Researcher: The target is a SnoaL-like domain-containing protein, possibly just one domain of it, and the binder is an 89-residue minibinder.

Target sequence: MLQELIDRTAIVDAAIAYATALDTRDWQALGGLFAEDACWEYSGSEDRIFGGEAIVARISTSLARFDATHHLNGNHVVTVHGDEAEHTCYYQAQHVRLGLPDGEKFLGGGRYDDRLRRTPDGWRFIHRRITSVWSEGNPAVVTS

Starting binder: SEEEQKEAMKEIEELIEAVKKQAKKYDEEPTEENLEETIELIKQLYDVMVKNGISPADAMKVLKDAIKDMKNKESKSKLREAIHMMLPH

Folding the sequences together gives this model.
Amino acid sequence: MLQELIDRTAIVDAAIAYATALDTRDWQALGGLFAEDACWEYSGSEDRIFGGEAIVARISTSLARFDATHHLNGNHVVTVHGDEAEHTCYYQAQHVRLGLPDGEKFLGGGRYDDRLRRTPDGWRFIHRRITSVWSEGNPAVVTS
Amino acid sequence: SEEEQKEAMKEIEELIEAVKKQAKKYDEEPTEENLEETIELIKQLYDVMVKNGISPADAMKVLKDAIKDMKNKESKSKLREAIHMMLPH
């Protein structure tokens, strides 16, 4: 009862910490959110990233292209099963690249579907699946 | 406008064929130059599709279909990686 409330809060906080780490370029914090054997993928893709270091490397390389990003999460759903949990939320992720003549912003909307594991140091992602649903803005922000 | 939509659809179809042709060239001759040319066409196709209201999910399906007949697994994997760089994280 009290532990269930603590676990739900901690899991939502981990999802928020992911977004914060991306937007503040805190790669050490981002790496700390993943289990050593974590998997990260896009829905419908055969390309999966395994391990926290590889996940951080992919994300940090991609985000280096932007002058700013802003990830906002909502509609959190958490289900706890002992030492494992499932989490889903919606995201909106703004991307900014200054100096582009046709617009400096590209907004993507979608969903995260996660599995987490309780560890002695807290909850850790063991799987994050990203489903991209819609976008708005200048796609050159993400393609150039 | 209805005319603008028809022009966009024609451009998308032409870019799909250009991607297929260049991907085949890269598949047969996996040089850095051919890789870069294929990625540039993929980016152009994605740009036009998104500007015309095609969802990222549908755009990914179109791009995957355009390279599906590639036989060289390493070359195909490199193109898939480039495609995924255009998605939010």
């Amino acid at each position: 009862m009290l532990q269930e409330l603590i676990d739900r809060t901690a899991i939502v906080d981990a999802a928020i910490a992911y977004a914060t780490a991306l937007d503040t370029r805190d790669w050490q914090a981002l790496g700390g959110l993943f289990a050593e054997d974590a998997c990260w993928e896009y829905s419908g893709s055969e390309d999966r990233i395994f391990g926290g270091e590889a996940i951080v490397a992919r994300i940090s390389t991609s985000l280096a292209r932007f002058d700013a990003t802003h990830h906002l999460n909502g509609n959190h759903v958490v289900t706890v099963h002992g030492d494992e949990a499932e989490h889903t939320c919606y995201y909106q992720a703004q991307h900014v690249r200054l100096g582009l003549p046709d617009g400096e912003k590209f907004l993507g909307g979608g969903r995260y579907d996660d599995r987490l594991r309780r560890t002695p140091d807290g909850w850790r992602f063991i799987h994050r699946r990203i489903t991209s649903v819609w976008s708005e803005g200048n796609p050159a922000v993400v393609t150039s | 406008s209805e005319e603008e939509q028809k022009e966009a659809m024609k451009e998308i179809e032409e870019l799909i064929e250009a991607v297929k042709k260049q991907a085949k060239k890269y598949d047969e001759e996996p040089t850095e130059e051919n890789l870069e040319e294929t990625i540039e066409l993929i980016k152009q196709l994605y740009d036009v599709m998104v500007k015309n209201g095609i969802s990222p999910a549908d755009a990914m399906k179109v791009l995957k279909d355009a390279i599906k007949d590639m036989k060289n697994k390493e070359s195909k994997s490199k193109l898939r990686e480039a495609i995924h760089m255009m998605l939010p994280h």

What is the site like?

Modeller: It includes an aromatic pocket lined by target Tyr18, Trp40, Tyr42, Tyr91 and Tyr112, which receives the binder's C-terminal tail. Binder helices 3 and 4 meet the target's polar loop from Ser43 to Asp47, while helix 2 lies against the target's helical stretch from Pro139 to Thr143. All structures and outcomes here are computed predictions, with no binding measured.

Researcher: The starting binder is our baseline. P88L changes a tail proline that rests against target Tyr91 and His95 and hydrogen-bonds through its backbone to Tyr42. Suppose I claim this candidate is a better binder. Do you agree?

Modeller: I disagree; it is predicted to bind worse. It has no reliable pose, so its contacts are unknown. Proline restricts the backbone, and leucine may leave the tail too free.

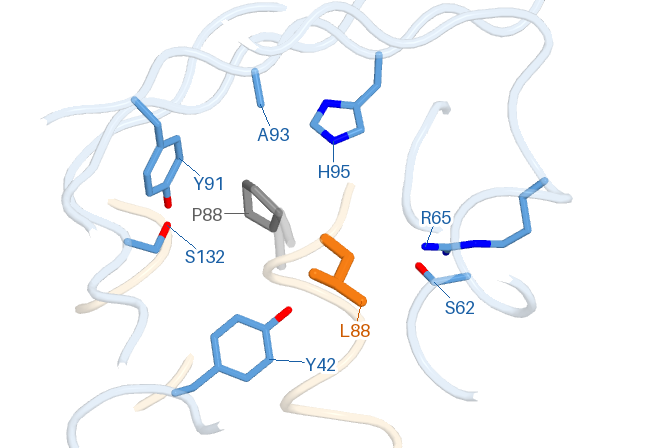
Close-up of P88L laid onto the baseline's pose, with the old side chain gray, the new one orange and target residues, including Tyr42, Tyr91 and His95, blue. Each close-up shows one of several predicted models, with close polar atoms joined by dashes; a bond that most other predictions lack is treated as absent in the text.

Researcher: E81Q changes a helix 4 glutamate that grazes target Arg58, and P88K replaces the same proline. How does the pair fare against the baseline?

Modeller: It fares worse in the prediction, with no dependable placement. A charged lysine may suit the aromatic pocket poorly, but the two edits cannot be judged separately.

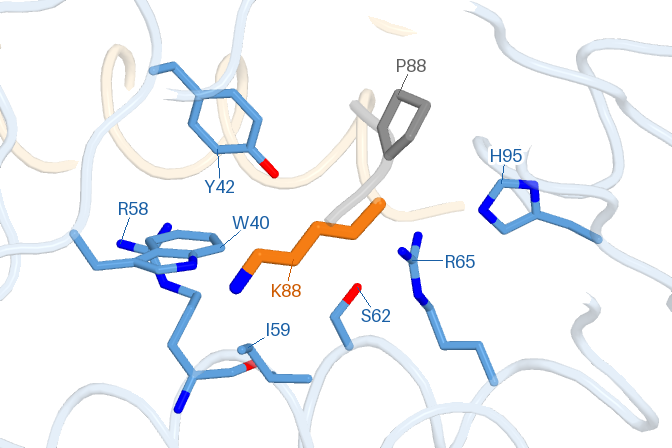
P88K laid onto the baseline's pose, near target Trp40, Tyr42 and His95.

Researcher: Binder Met86, in helix 4, leans on target Thr143. Would M86E count as affinity-maturing?

Modeller: No, it erodes predicted affinity, and the pose becomes uncertain. Glutamate probably brings a charge where a nonpolar contact is preferred.

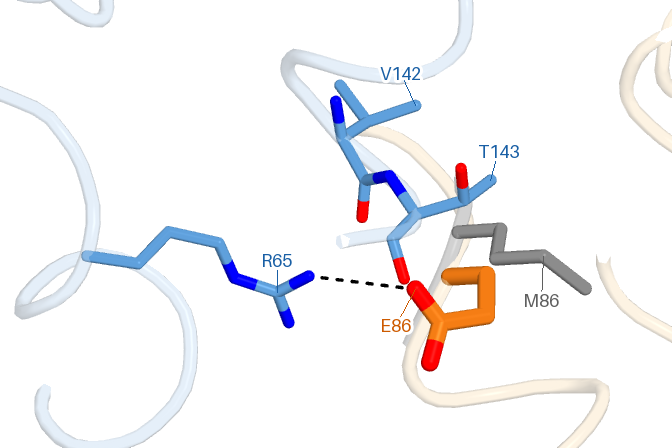
M86E beside target Arg65, Val142 and Thr143.

Researcher: P88S puts serine in place of the proline beside target Tyr91 and His95. My claim is that it beats the baseline. Agree or disagree?

Modeller: Disagree; modelled binding is weaker, and no trustworthy pose emerges. Since a small polar residue also loses, excess bulk alone is unlikely to explain this position's sensitivity.

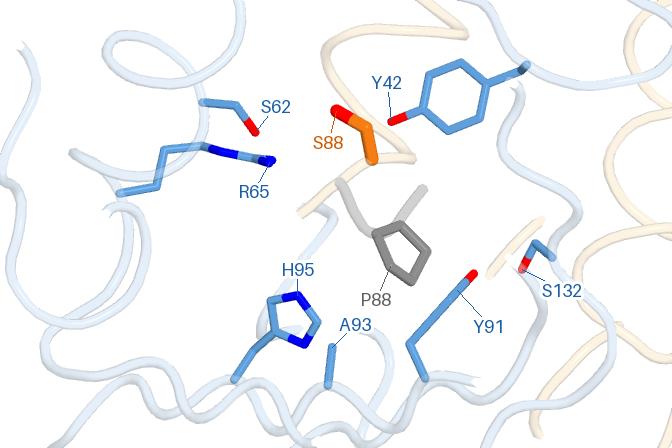
P88S laid onto the baseline's pose, near target Tyr42, Tyr91 and His95.

Researcher: Binder Lys51, in helix 2, touches target Pro139, and binder Glu81 just reaches target Arg58. How does K51L with E81Y compare?

Modeller: It is predicted to fare worse. Both edits trade a charge for a more hydrophobic side chain, but the placement is too uncertain to explain the loss, and either could be responsible.

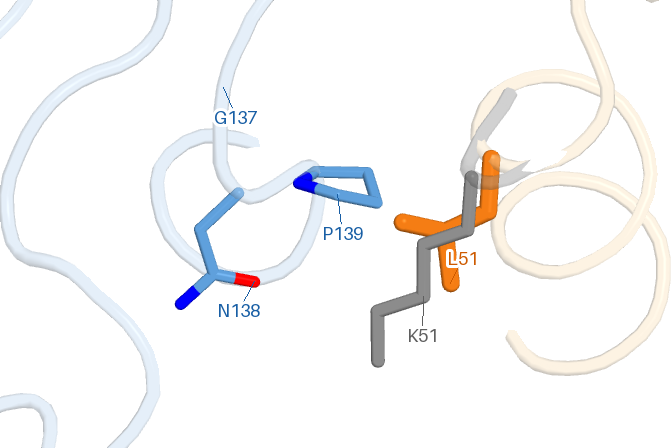
K51L beside target Gly137, Asn138 and Pro139.

Researcher: Binder Met85, in helix 4, sits against target Ser62, and its backbone hydrogen-bonds to target Arg65. Does M85F mature affinity?

Modeller: No, computed affinity falls, and there is no reliable pose to inspect. A rigid ring may not fit where methionine can bend.

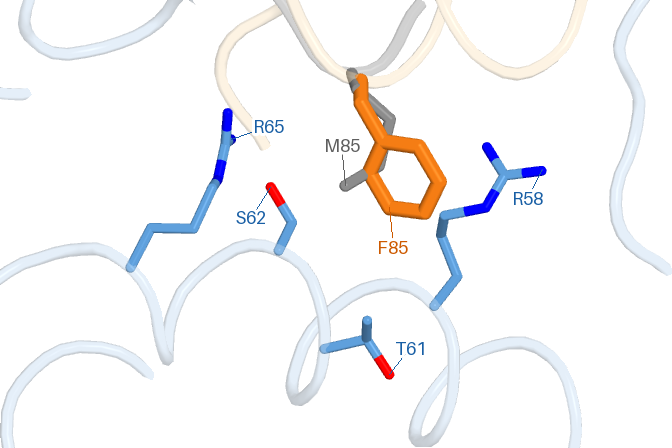
M85F among target Arg58, Thr61, Ser62 and Arg65.

Researcher: P56R changes a helix 3 proline lying on target Val133, Trp134 and Ser135, while M86V shortens the side chain on target Thr143. Would you agree that this candidate binds better?

Modeller: No, it is expected to bind worse, and its placement is unresolved. Arginine could crowd the target strand, or valine could fall short of the threonine; the pair does not tell us which.

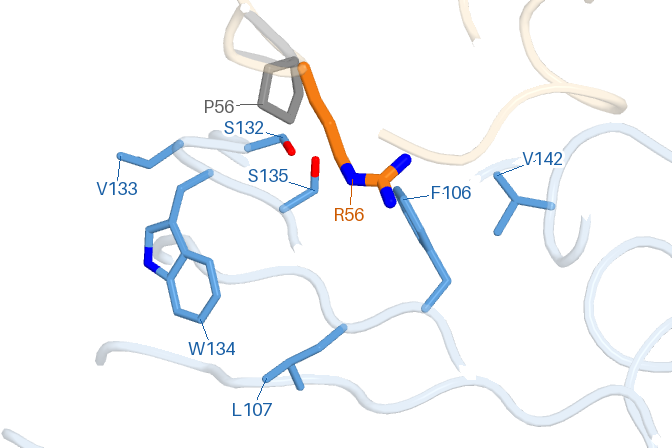
P56R laid onto the baseline's pose, near target Val133, Trp134 and Ser135.

Researcher: P88M offers target Tyr91 and His95 a flexible, nonpolar chain in place of proline. How does it fare?

Modeller: Worse, by prediction, again without a dependable pose. Leucine, serine and methionine each lose as single edits, which suggests that proline's shape and backbone restraint matter more than hydrophobicity.

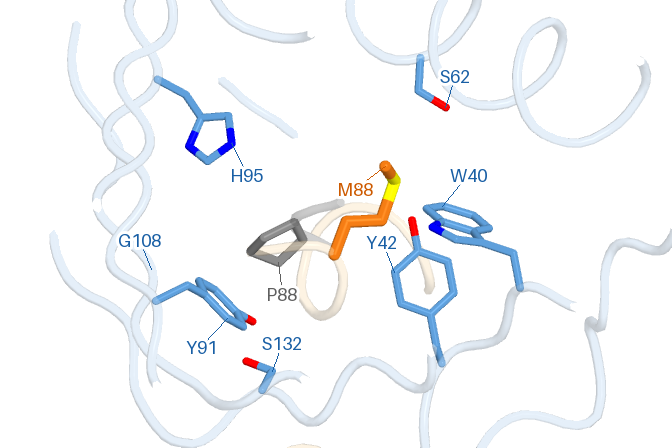
P88M among target Trp40, Tyr42, Tyr91 and His95.

Researcher: The binder's own Asp47, in helix 2, contacts target Pro139. Is D47Y an affinity-maturing edit?

Modeller: Yes, predicted affinity rises greatly, and this becomes the baseline. Tyr47 covers target Pro139 and Ala140. Elsewhere, binder Met85 gains packing against target Arg65, while binder Lys51 leaves Pro139. An aromatic ring probably suits this nonpolar patch better than a carboxylate, which is costly to remove from water.

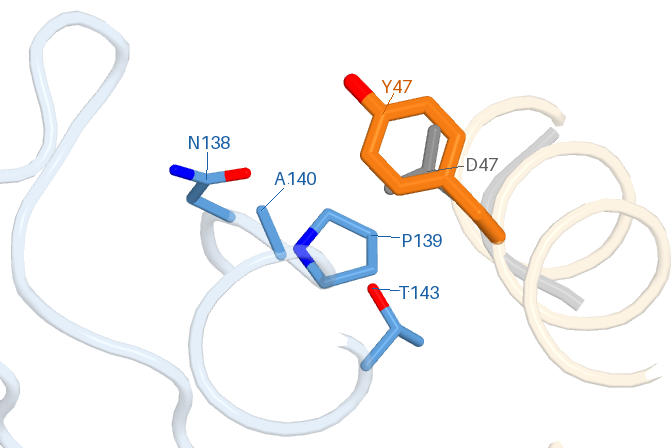
D47Y beside target Pro139, Ala140 and Thr143.

Researcher: Y47I replaces that ring on target Pro139 and Ala140 with a branched aliphatic chain. I claim it binds better still. Agree or disagree?

Modeller: Disagree; it is predicted to bind far worse, so tyrosine stays. Ile47 touches target Pro139 and Thr143 but misses Ala140, while binder Lys51 returns to Pro139. Hydrophobicity alone seems insufficient, and tyrosine's flat face and reach may be what count.

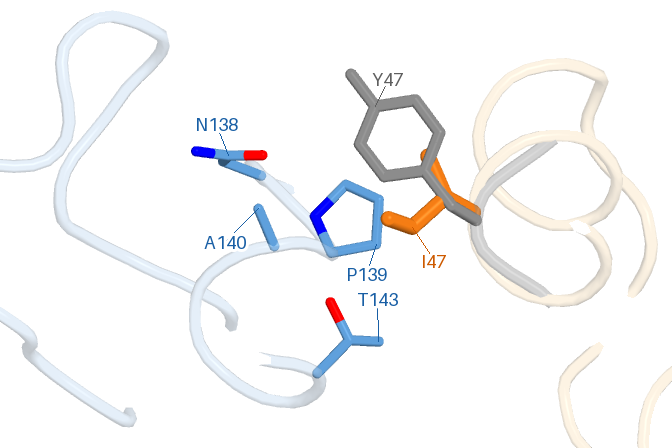
Y47I beside target Pro139, Ala140 and Thr143.

Researcher: Binder Lys64, in helix 3, hydrogen-bonds to the backbone of target Gly44. How does K64Q fare?

Modeller: About equally in the prediction, and the baseline is unchanged. Gln64 loses that bond and only brushes target Ser45, so the lysine's bond apparently contributes little.

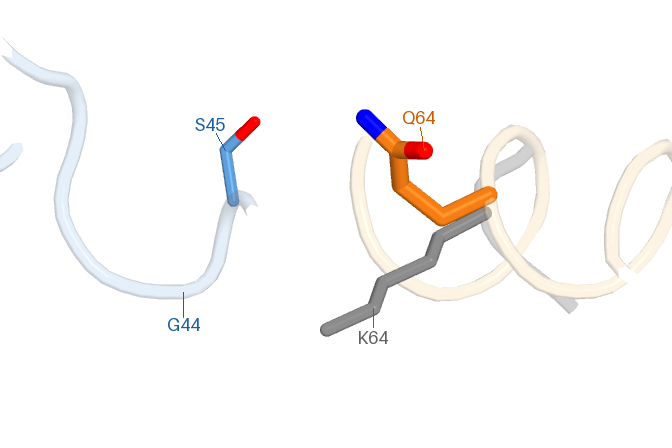
K64Q beside target Gly44 and Ser45.

Researcher: Binder Arg80, in helix 4, lies against target Glu46 and forms a salt bridge with it. Would R80Y mature affinity?

Modeller: Yes, modelled affinity improves, and the edit is carried forward. Tyr80 rests on target Asp47. Binder Lys76 takes over the salt bridge to Glu46, binder Ser77 hydrogen-bonds to Asp47, and binder Pro88 reaches target Gly108. The gain may come from these adjustments as well as from the ring itself.

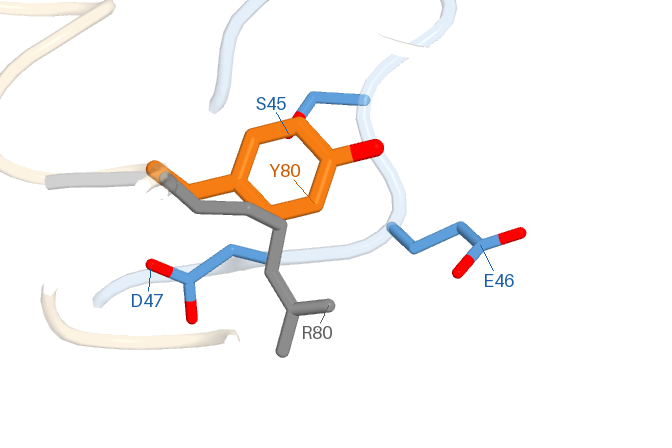
R80Y beside target Ser45, Glu46 and Asp47.

Researcher: Binder Met85 now contacts target Ser62 and Arg65, with its backbone bonded to the latter. Say I call the M85L candidate a better binder. Do you agree?

Modeller: I disagree; its computed binding is weaker. Leu85 keeps the Ser62 contact and the backbone bond but loses the packing against Arg65. With phenylalanine also losing, this spot appears to prefer a long, unbranched chain.

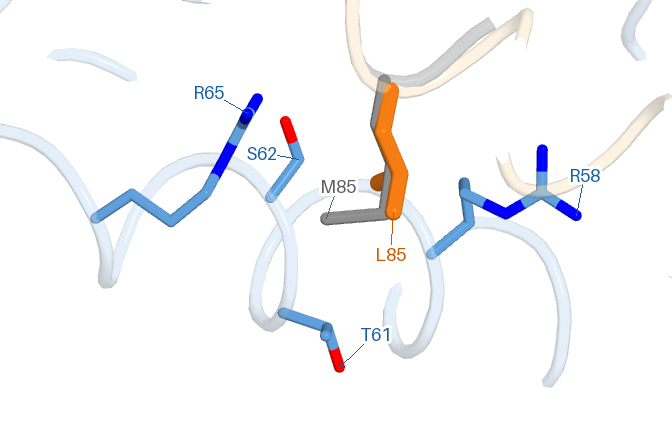
M85L among target Arg58, Thr61, Ser62 and Arg65.

Researcher: What about M86V alone, replacing the methionine against target Thr143?

Modeller: It is predicted to fare worse. Val86 only skims target Val142 and Thr143, and binder Pro88 loses contact with target Gly108. Valine is probably too short, and its branching is also less favorable in a helix.

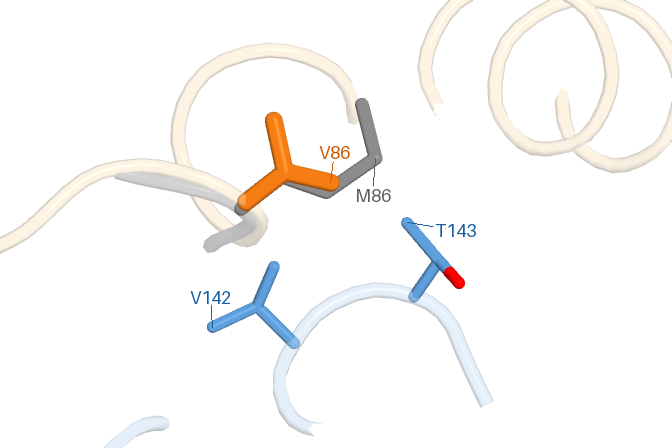
M86V beside target Val142 and Thr143.

Researcher: In helix 3, binder Ala57 hardly reaches target Ser132, and binder Lys64 bonds to the backbone of target Gly44. Would A57G with K64E be affinity-maturing?

Modeller: Yes, the pair raises predicted affinity, and both edits join the baseline. Gly57 makes a backbone-to-backbone hydrogen bond with target Ser132. Glu64 lies against target Ser45 and hydrogen-bonds to it and to the backbone of Glu46. Binder Met60 gains contact with target Tyr42 and Ser45, and binder Tyr46 with target Thr143. In exchange, binder Pro56 leaves target Ser132 and Val133, and binder Lys76 loses its salt bridge.

Glycine may let the backbones approach, while glutamate may suit the loop's hydrogen-bond donors. Neither edit appears alone, so neither can take the credit.

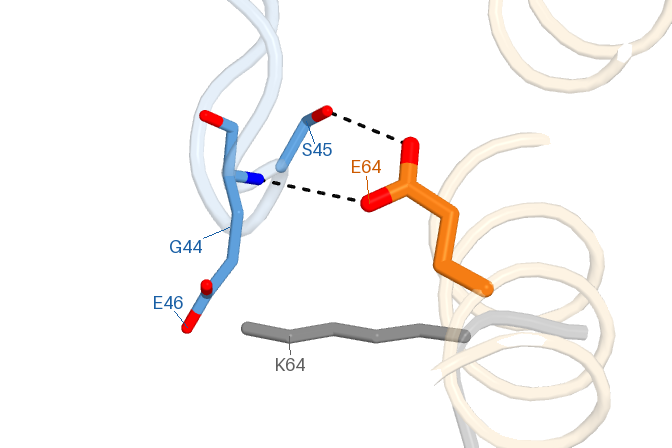
K64E beside target Gly44, Ser45 and Glu46.

Researcher: Binder Glu81 now rests against target Arg58. My claim is that E81P improves binding. Agree or disagree?

Modeller: Disagree; it is predicted to be about equal, so glutamate stays. Pro81 still contacts Arg58, suggesting that the charge matters little. Proline often disrupts helices, but no net penalty shows here.

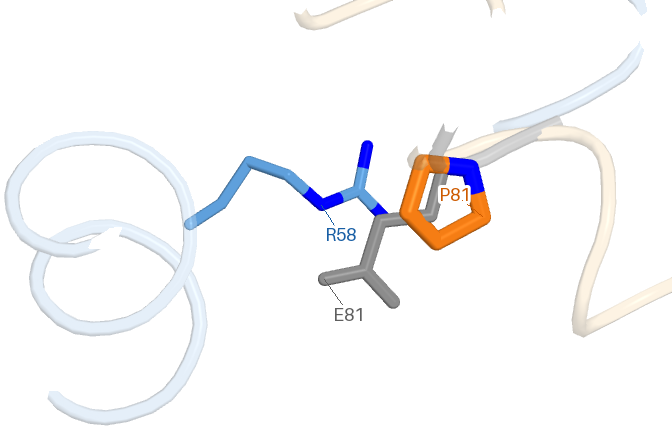
E81P beside target Arg58.

Researcher: Binder Val50, in helix 2, touches target Phe106 and Pro139. How does V50A compare with the baseline?

Modeller: Modelled binding is about the same, and valine is retained. Ala50 keeps only Pro139, and binder Tyr46 leaves target Thr143. Meanwhile, binder Pro56 gains target Ser132, and binder Met60 gains target Gly44. These changes may offset one another.

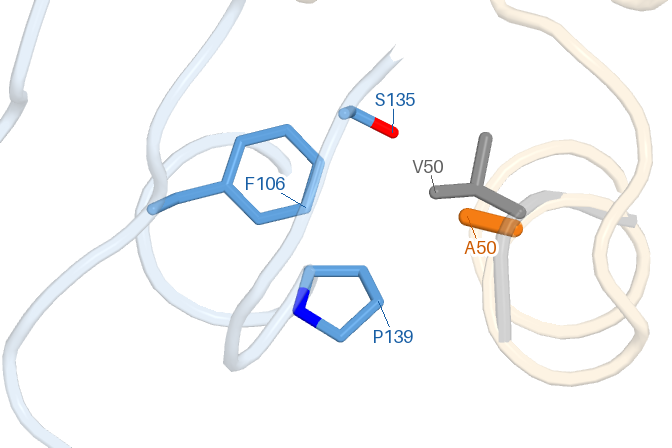
V50A among target Phe106, Ser135 and Pro139.

Researcher: V50M lengthens that same side chain on target Phe106 and Pro139, and M86H replaces the methionine now against target Val142 and Thr143. Does the combination mature affinity?

Modeller: No, it erodes predicted affinity. Met50 keeps valine's partners. His86 touches target Thr143 and hydrogen-bonds to Arg65 and the Val142 backbone. Binder Tyr47 also gains target Thr143, and binder Met85 gains target Thr61. The contacts do not explain the loss; burying a polar histidine might be costly, but either edit could be at fault.

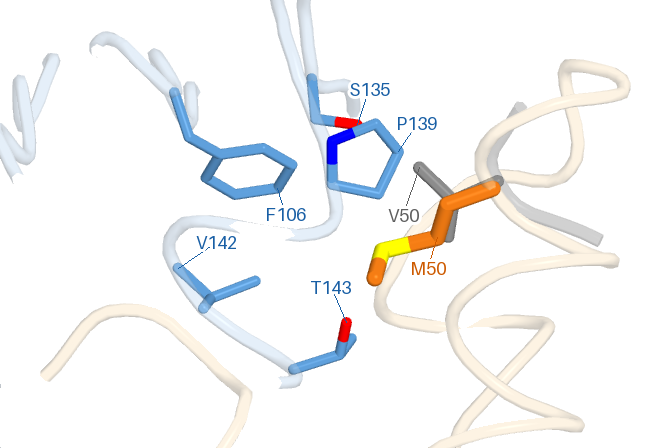
V50M near target Phe106, Ser135 and Pro139.

Researcher: E64Q changes the glutamate bonded to target Ser45 and the Glu46 backbone, and Y80K replaces the ring on target Asp47. Would you agree this candidate is a better binder?

Modeller: No, it is expected to bind worse. Gln64 keeps the Ser45 interactions but loses the bond to Glu46. Lys80 still touches Asp47, without forming a salt bridge. New contacts from binder Met85 to target Thr61 and from the binder Leu87 backbone to target Tyr42 do not compensate. The cost may lie in the lost bond, the lost ring or both.

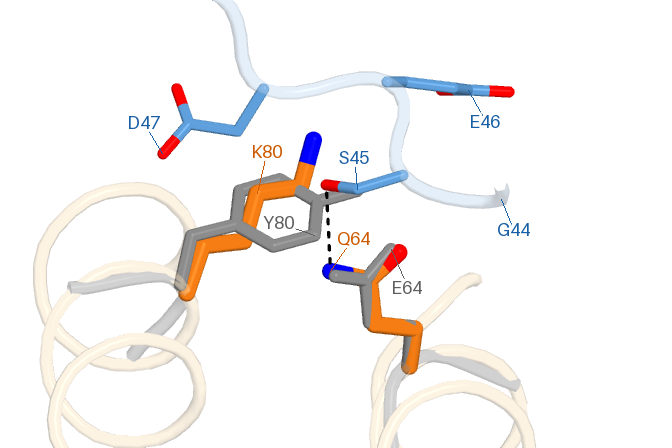
E64Q and Y80K beside target Gly44, Ser45, Glu46 and Asp47.

Researcher: Which candidate ranks best overall?

Modeller: The one carrying D47Y, A57G, K64E and R80Y. It is predicted to bind far better than the start, and its interface is modelled with confidence.

Its sequence: SEEEQKEAMKEIEELIEAVKKQAKKYDEEPTEENLEETIELIKQLYYVMVKNGISPGDAMKVLEDAIKDMKNKESKSKLYEAIHMMLPH

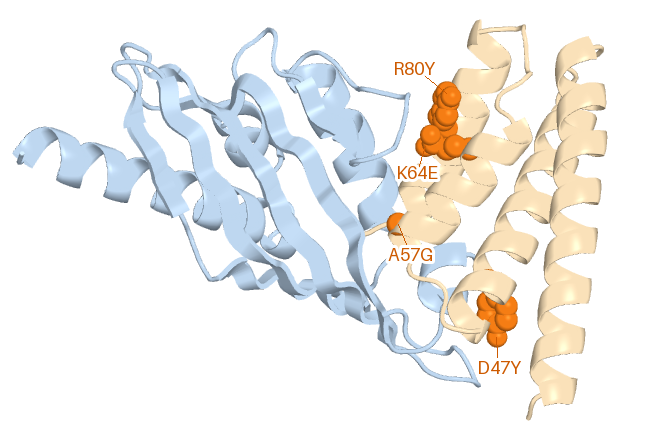
The whole final complex, with the target pale blue, the binder pale orange and the side chains that differ from the start as orange spheres.

Researcher: So what does this target want from a binder?

Modeller: The predictions favor a tail seated in the aromatic pocket, with proline at binder position 88. Next to it, binder His89 hydrogen-bonds to target Tyr18, Tyr42, Ser62 and Tyr112, though no edit tests it. Just before the tail, flexible, nonpolar methionines are preferred at 85 and 86.

Outside the pocket, they most strongly favor tyrosine at binder position 47, over target Pro139 and Ala140. They also favor tyrosine at 80 against the target's acidic loop, and glycine at 57 together with glutamate at 64, both bonding to target backbone. Binder positions 50 and 81 look more tolerant, accepting alanine and proline respectively.

They argue against replacing binder Pro88, putting leucine or phenylalanine at 85, placing a short or acidic side chain at 86, or using aspartate or isoleucine at 47. Nor does the acidic loop necessarily call for positive charge: the best predicted binder meets it with an aromatic ring and a hydrogen-bonding glutamate.